The site on this bacterial peptidase C39-like domain poses a mixed chemical problem. Aromatic side chains lie among acidic ones and stretches of loop, so a binder has to cover greasy surface without leaving nearby polar groups unpartnered. The starting design was a helical minibinder of 94 residues.

Target: MDKWIKYNPNPKERRVGDCAIRACCKATGRTWNEVFDDLVQIAYRQKDVLSANKVWGEYLADNGYVRYEPDYPMDVYKFCCNFPHGTYVLGLDGHVVTVVDGRFYDTWDSSGKSVIYFWERG

Starting binder: GLSPAEREAEGERLFTQFAYRAGPPFRAYEAAGRFDEGFRREIRAVAEKHGRRWSPEELDLVIEYLRRRRDAEPRKAELYAALVEFFEAVRARR

In silico complex, binder last:
């Protein structure tokens, strides 16, 4: 399966629970530090954690992304097959991943996780 | 070009993208099994919005796919016929 691209923007190459930062890095082209700083400001105002859907969701909206809430069961692999062009951020159960041109960028093979909602770059 | 099988697969993929983005109106119709004026109005709006994303060639593929689905699925024929009408209108403006 050629849909997975190994990707870890963490400057220490750590394998930690920074999937929201990682997905936003790929979605915006910004560094881990820049994304972290922006998410912290949003999280502080919302009184929530950086991994909260409303925190990184606001970040994506501020960066021109539009949210969709589909009805169909589809995993990350099938999403990549059906969306071979464009940039998307996929909300998964307990995880988030960015897809660019039909390939997902993650530290592990999350291809089997179900897509709950997604953001499309506007 | 594309073989008949490839055209069918591409049309299906494009329609899947539309349905995935269209969400709530499409889900409501699938659950209710009725195509009333409210659903027709909502489906027209999303069809026109997302149909503008497609090239003329892509519209042709989706329309071909939907005509086959209309003929194959009597229970959804009204929905597919309406979508054909809406996408044909988008196509005519191209």
């Amino acid at each position: 399966m050629d849909k997975w691209i190994k990707y870890n923007p963490n400057p220490k190459e750590r394998r930690v629970g920074d999937c929201a930062i990682r997905a936003c890095c790929k979605a915006t082209g910004r560094t881990w530090n820049e994304v972290f700083d922006d998410l912290v400001q949003i999280a502080y105002r919302q009184k929530d954690v950086l991994s909260a859907n409303k925190v990184w969701g606001e970040y994506l909206a501020d960066n021109g992304y539009v949210r969709y809430e589909p009805d169909y069961p589809m995993d990350v692999y099938k999403f990549c097959c059906n969306f071979p062009h464009g940039t998307y951020v996929l909300g998964l159960d307990g995880h988030v991943v960015t897809v660019v041109d039909g390939r997902f960028y993650d530290t592990w093979d999350s291809s089997g996780k179900s897509v709950i909602y997604f953001w499309e770059r506007g | 070009g594309l073989s008949p099988a490839e055209r069918e697969a591409e049309g299906e993929r494009l329609f899947t993208q539309f349905a995935y983005r269209a969400g709530p109106p499409f889900r409501a119709y699938e659950a209710a099994g009725r195509f009333d004026e409210g659903f027709r109005r909502e489906i027209r709006a999303v069809a026109e919005k997302h149909g503008r994303r497609w090239s003329p060639e892509e519209l042709d593929l989706v329309i071909e796919y939907l005509r086959r689905r209309r003929d194959a699925e009597p229970r959804k024929a009204e929905l597919y016929a309406a979508l054909v009408e809406f996408f044909e209108a988008v196509r005519a403006r191209r």

All structures and binding changes here were computed from modelled interfaces, and none was measured. Mutations always refer to the binder.

## Design 1: R13A/A19Y/G23Y/R27H

On the first helix, R13 hydrogen-bonded to the backbone of target N82 and lay against N82 and P84, while R27 rested on target D71. A19 and G23 only grazed the target's E69 to Y72 loop. The variant was predicted to bind far less tightly than the start. It had no reliable pose, so lost arginine contacts could not be separated from possible crowding by the tyrosines.

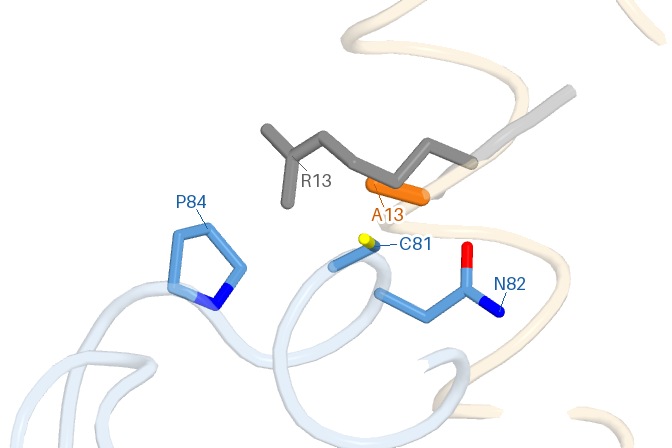
R13A beside target C81, N82 and P84, with the old side chain gray, the new one orange and target residues blue. Throughout, dashed lines are the polar contacts of just the one model drawn; the text follows the consensus of the predictions, so the two can differ.

## Design 2: A19Q

A19 just brushed target Y72. Modelled binding stayed about level, and the start remained the running best. Glutamine reached far enough to lie against Y72, apparently for little benefit.

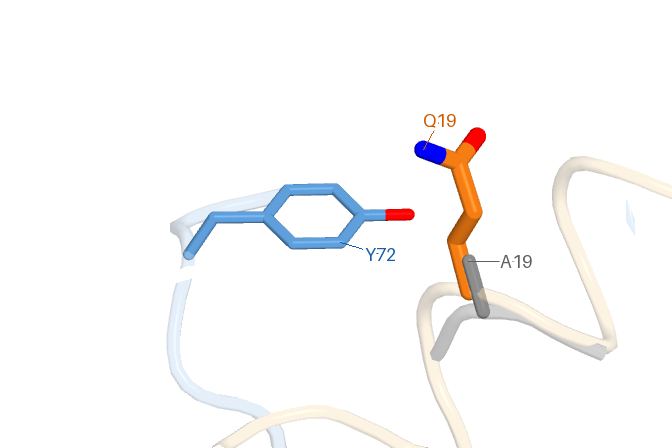
A19Q beside target Y72.

## Design 3: T16L/Q17H/Y20N/R21Y

T16 touched target N82, and Q17 bonded to that residue's backbone and contacted F83. Y20 nestled among target P70, Y72, M74, F79, F83 and F118. R21 lay on target Y68, hydrogen-bonded to Y88 and formed a salt bridge with E120. Together, the mutations sharply reduced predicted binding. No convincing complex emerged, plausibly because both the pocket-filling ring and a charge pair were gone.

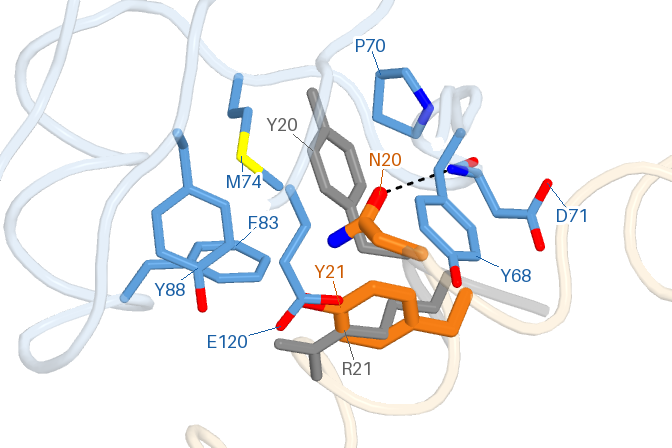
Y20N/R21Y with target Y68, P70, M74, F83, Y88 and E120.

## Design 4: A19F/Y20N/F26H/R53K

A19 skimmed target Y72, Y20 filled the pocket, F26 had no steady target contact, and R53 on the second helix paired with target E120. With these mutations, the binder was expected to badly underperform the running best. Its placement was uncertain. Small, polar asparagine seemed a poor fit for a hydrophobic pocket, though it was not tested alone.

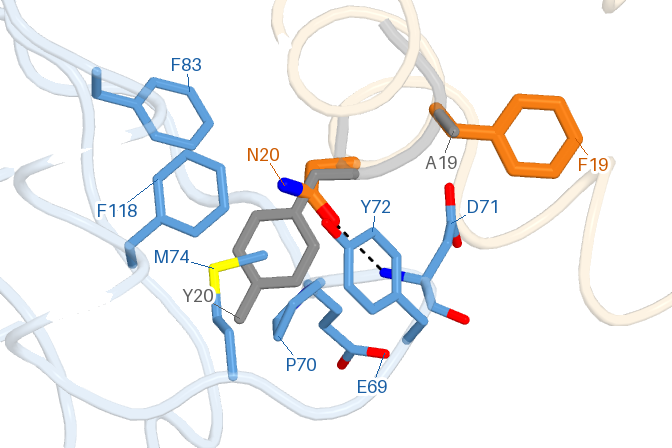
Y20N/A19F with target P70, Y72, M74, F83 and F118.

## Design 5: R13W/Y20I/R21Y/P24R

R13 contacted target N82 and P84, Y20 held the pocket, R21 paired with target E120, and P24 grazed target E69. This was computed to be a much worse binder, again without a dependable pose. Isoleucine kept position 20 greasy but lacked the ring's reach, one of several possible causes.

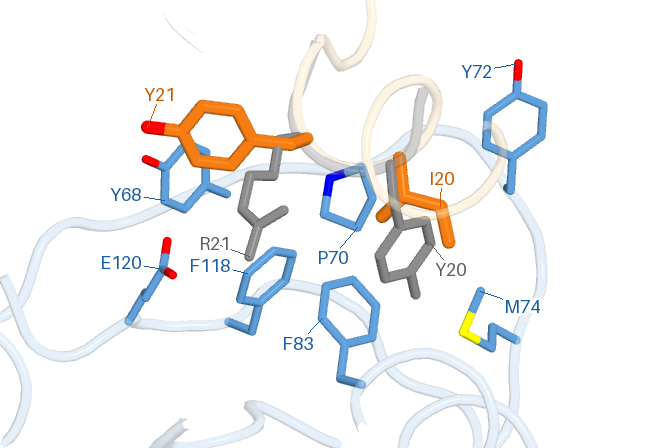
Y20I/R21Y laid onto the earlier design's pose, with target Y68, Y72, F83, F118 and E120.

## Design 6: T16I

T16 sat against target N82. The variant was predicted to bind about as tightly as the running best and was not kept. Isoleucine made the same contact, suggesting that threonine's hydroxyl mattered little.

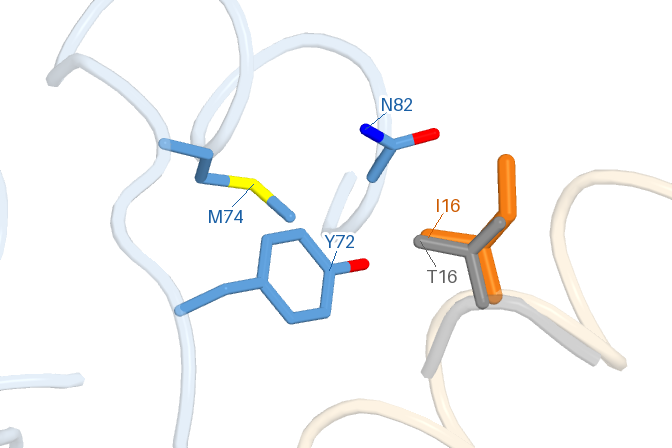
T16I near target Y72, M74 and N82.

## Design 7: T16I/A19Q/R21K/H50Q

T16 touched target N82 and A19 grazed Y72. R21 engaged target Y68, Y88 and E120, and H50 on the second helix also leaned on Y68. Predicted binding went up, making this the running best.

I16 and Q19 made much the same contacts as before. K21 kept Y68 and the E120 salt bridge but lost the Y88 bond, and Q50 had no steady partner. Binder R53 now also lay against E120 and bonded to the backbone of target R121. Since T16I and A19Q had each been neutral, rearrangement around E120 was a plausible cause, but neither R21K nor H50Q was isolated.

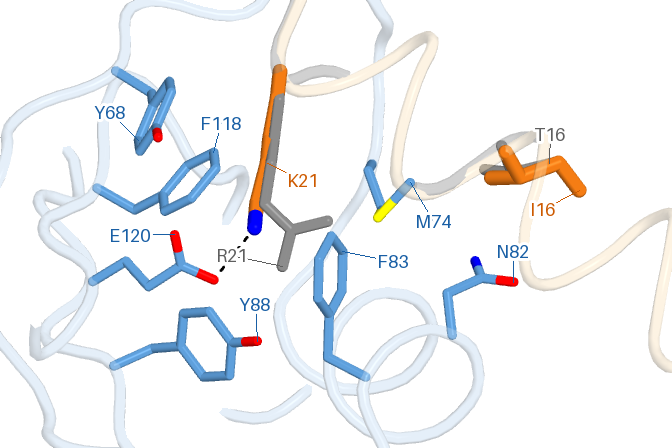
R21K/T16I with target Y68, N82, Y88, F118 and E120.

## Design 8: I16V/Q17Y/F26Y/R27K

I16 and Q17 met the target at N82, with Q17 also touching F83. F26 had no steady partner, and R27 rested on target D71. The combination greatly reduced modelled binding and left the pose unresolved. Tyrosine may have been too bulky to replace Q17's backbone hydrogen bond, though the other mutations could have contributed.

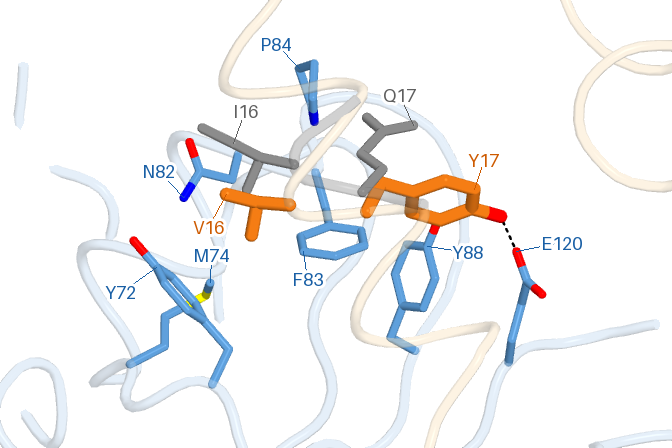
Q17Y/I16V near target N82, F83 and P84.

## Design 9: I16T

I16 lay against target N82. With threonine restored, the binder appeared in the model to match the running best, so I16 stayed. T16 only skimmed target Y72, M74 and N82, again suggesting a tolerant position.

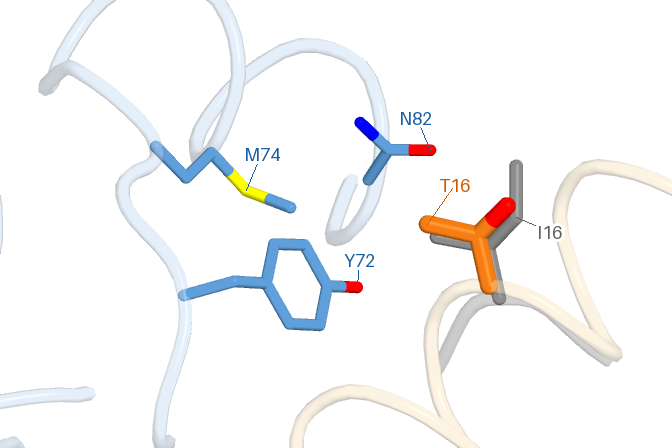
I16T near target Y72, M74 and N82.

## Design 10: R13S

R13 bonded to the backbone of target N82 and covered N82 and P84. The serine variant was a worse predicted binder than the running best. It merely brushed target C81 and N82, probably being too short to replace arginine's contacts.

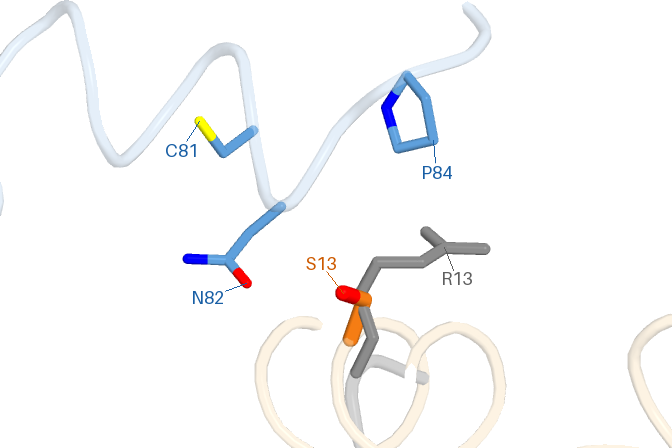
R13S beside target C81, N82 and P84.

## Design 11: R13Y

The same arginine, spanning target N82 and P84, became an aromatic residue. This variant was predicted to bind less tightly than the running best. Tyrosine retained P84 but lost N82, and a new hydrogen bond from binder E10 to target H85 did not compensate. Bulk alone seemed insufficient here.

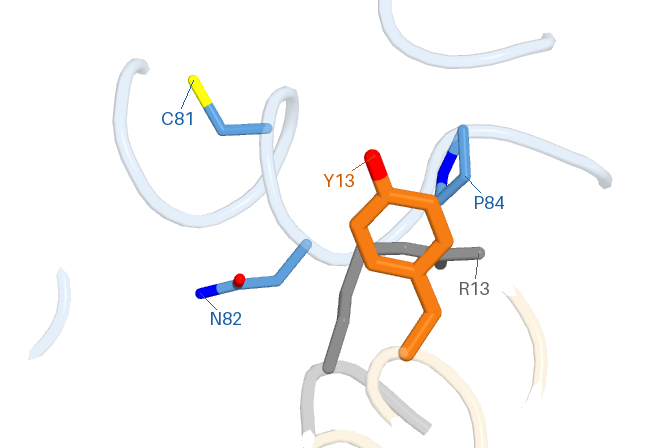
R13Y beside target C81, N82 and P84.

## Design 12: F15Y

F15, on the first helix, had no steady contact with the target. Computed binding rose, and F15Y joined the running best. Y15 had no steady contact either, but binder Y20 gained hydrogen bonds to the backbone of target Y72 and M74, and binder K49 gained one to target Y68. The added hydroxyl may have acted indirectly, by changing how the helices sat.

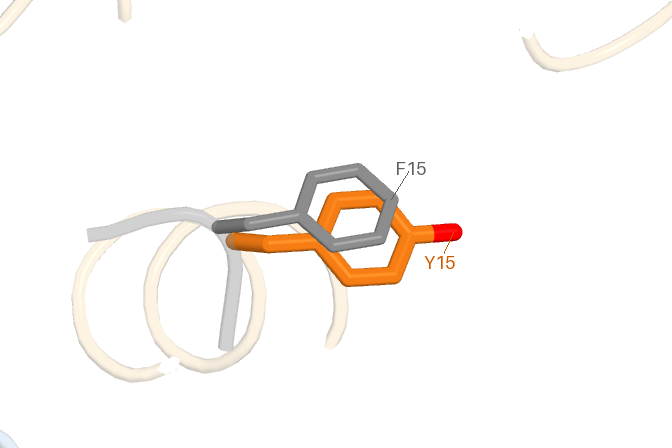
F15Y, with no target residue close enough to be drawn.

## Design 13: F26M

F26, further along that helix, now grazed target D71. Methionine boosted predicted binding and was carried forward. It too only brushed D71, but binder Q19 left target Y72 to lie against and hydrogen-bond with D71, while binder P24 settled onto target E69. A flexible hydrophobic side chain perhaps let the helix fit this acidic loop better.

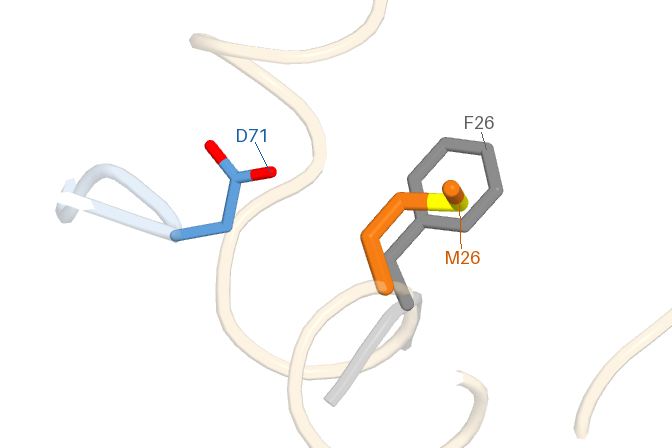
F26M near target D71.

## Design 14: R13Y/Y20W/P24F/K49I

R13 lay on target N82 and P84, by now without its backbone bond. Y20 filled the pocket and bonded to the target backbone, P24 rested on target E69, and K49 bonded to target Y68. With all four replaced, the binder was expected to fall far short of the running best. No trustworthy pose was found. Tryptophan is larger than tyrosine and lacks its hydroxyl, but the blame could not be assigned.

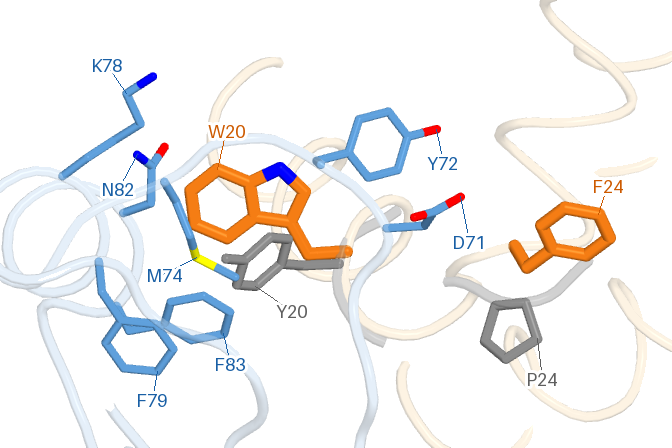
Y20W/P24F with target D71, Y72, M74, F79 and F83.

## Design 15: R13Y

R13, still against target N82 and P84, was mutated alone in the updated binder. The result was a much worse predicted binder. Y13 kept both contacts, which left the drop unexplained. Arginine's charge or flexibility may have mattered, consistent with serine and tyrosine both faring worse earlier.

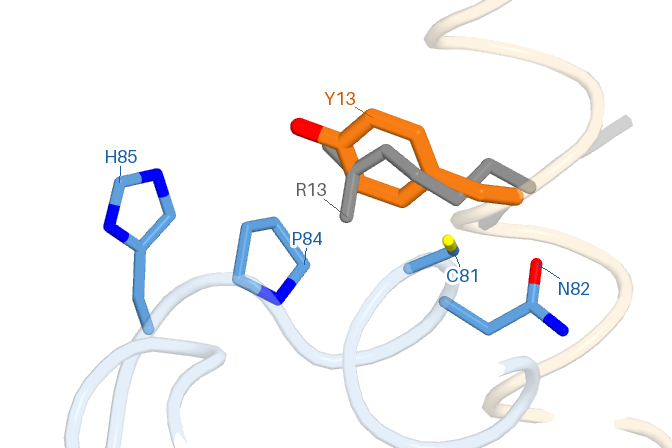
R13Y with target C81, N82, P84 and H85.

## Design 16: I16W/G23M/R75E/A89E

I16 touched target N82, and G23 made a backbone-to-backbone hydrogen bond with target E69. R75 in a loop and A89 on the fourth helix had no steady target contacts. The variant was predicted to bind far less tightly and could not be placed reliably. Bulk at position 16 or 23 might have blocked close approach, though neither was tested separately.

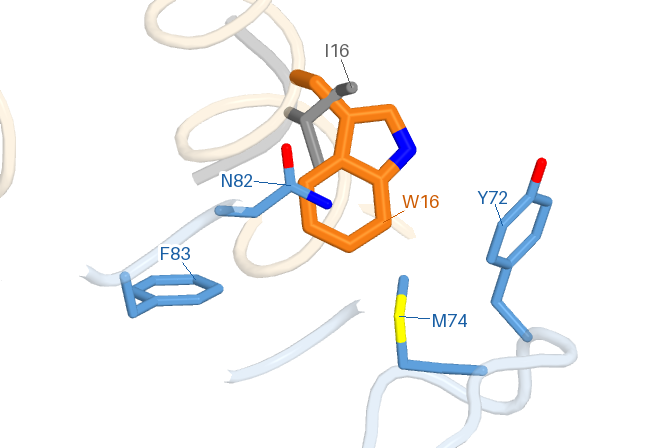
I16W near target Y72, M74, N82 and F83.

## Design 17: R53T

R53 lay against target E120 and formed a salt bridge with it. Modelled binding barely moved, and R53 was retained. Threonine made no steady contact, so the bridge seemed dispensable, perhaps because binder K21 already paired with E120.

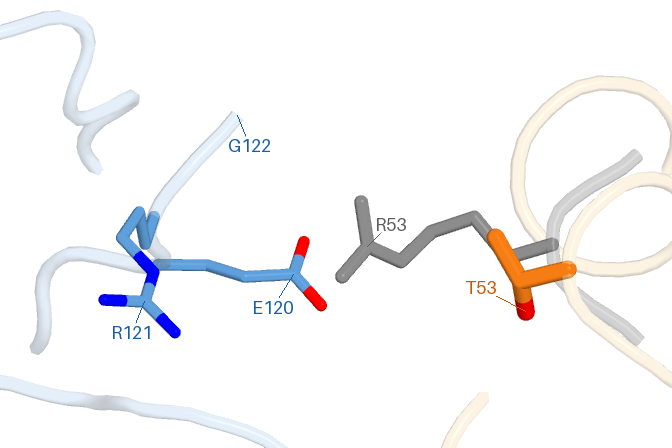
R53T near target E120, R121 and G122.

## Design 18: M26A

M26 only brushed target D71. Alanine severely reduced predicted binding. It had no steady target contact, binder Q19 lost its hold on D71, and binder K21 came off target F118. Since methionine beat both phenylalanine and alanine, this position probably needed the right size and shape to support other contacts.

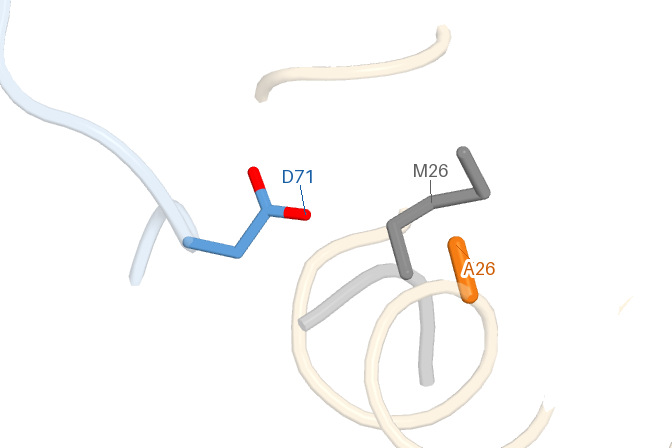
M26A near target D71.

## What the predictions favor

The overall best was design 13, carrying F15Y/T16I/A19Q/R21K/F26M/H50Q. It had a confidently modelled interface and far better predicted binding than the start.

Final binder: GLSPAEREAEGERLYIQFQYKAGPPMRAYEAAGRFDEGFRREIRAVAEKQGRRWSPEELDLVIEYLRRRRDAEPRKAELYAALVEFFEAVRARR

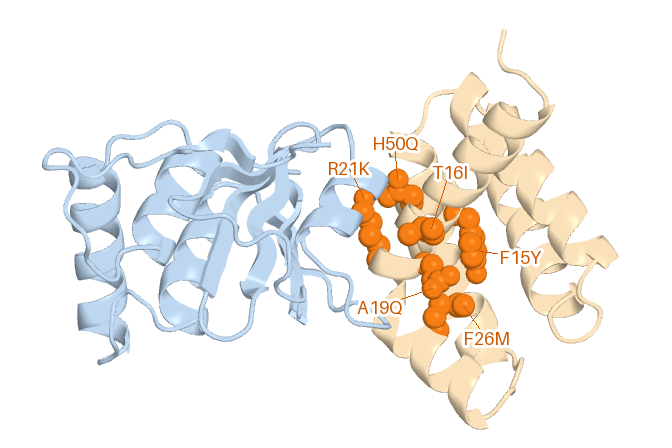
The final complex, with the target pale blue, the binder pale orange and side chains that differ from the start as orange spheres.

The predictions favored tyrosine at binder position 20, filling the target's hydrophobic pocket around M74, F79 and F83 while bonding to its backbone. Every design that replaced it fared badly, although always with other mutations. On one side, the target's N82 region was best met by arginine at 13, alongside glutamine at 17 and either threonine or isoleucine at 16. On the other, lysine at 21 paired with target E120 and K49 bonded to target Y68, while R53 seemed optional.

Along the target's acidic loop, the best model used binder Q19, G23, P24 and R27. Tyrosine at 15 and methionine at 26 each improved predicted binding despite little or no direct contact. The clearest things to avoid were serine or tyrosine at 13 and alanine at 26, with bulky residues at 23 and the loss of positive charge at 21 also suspect.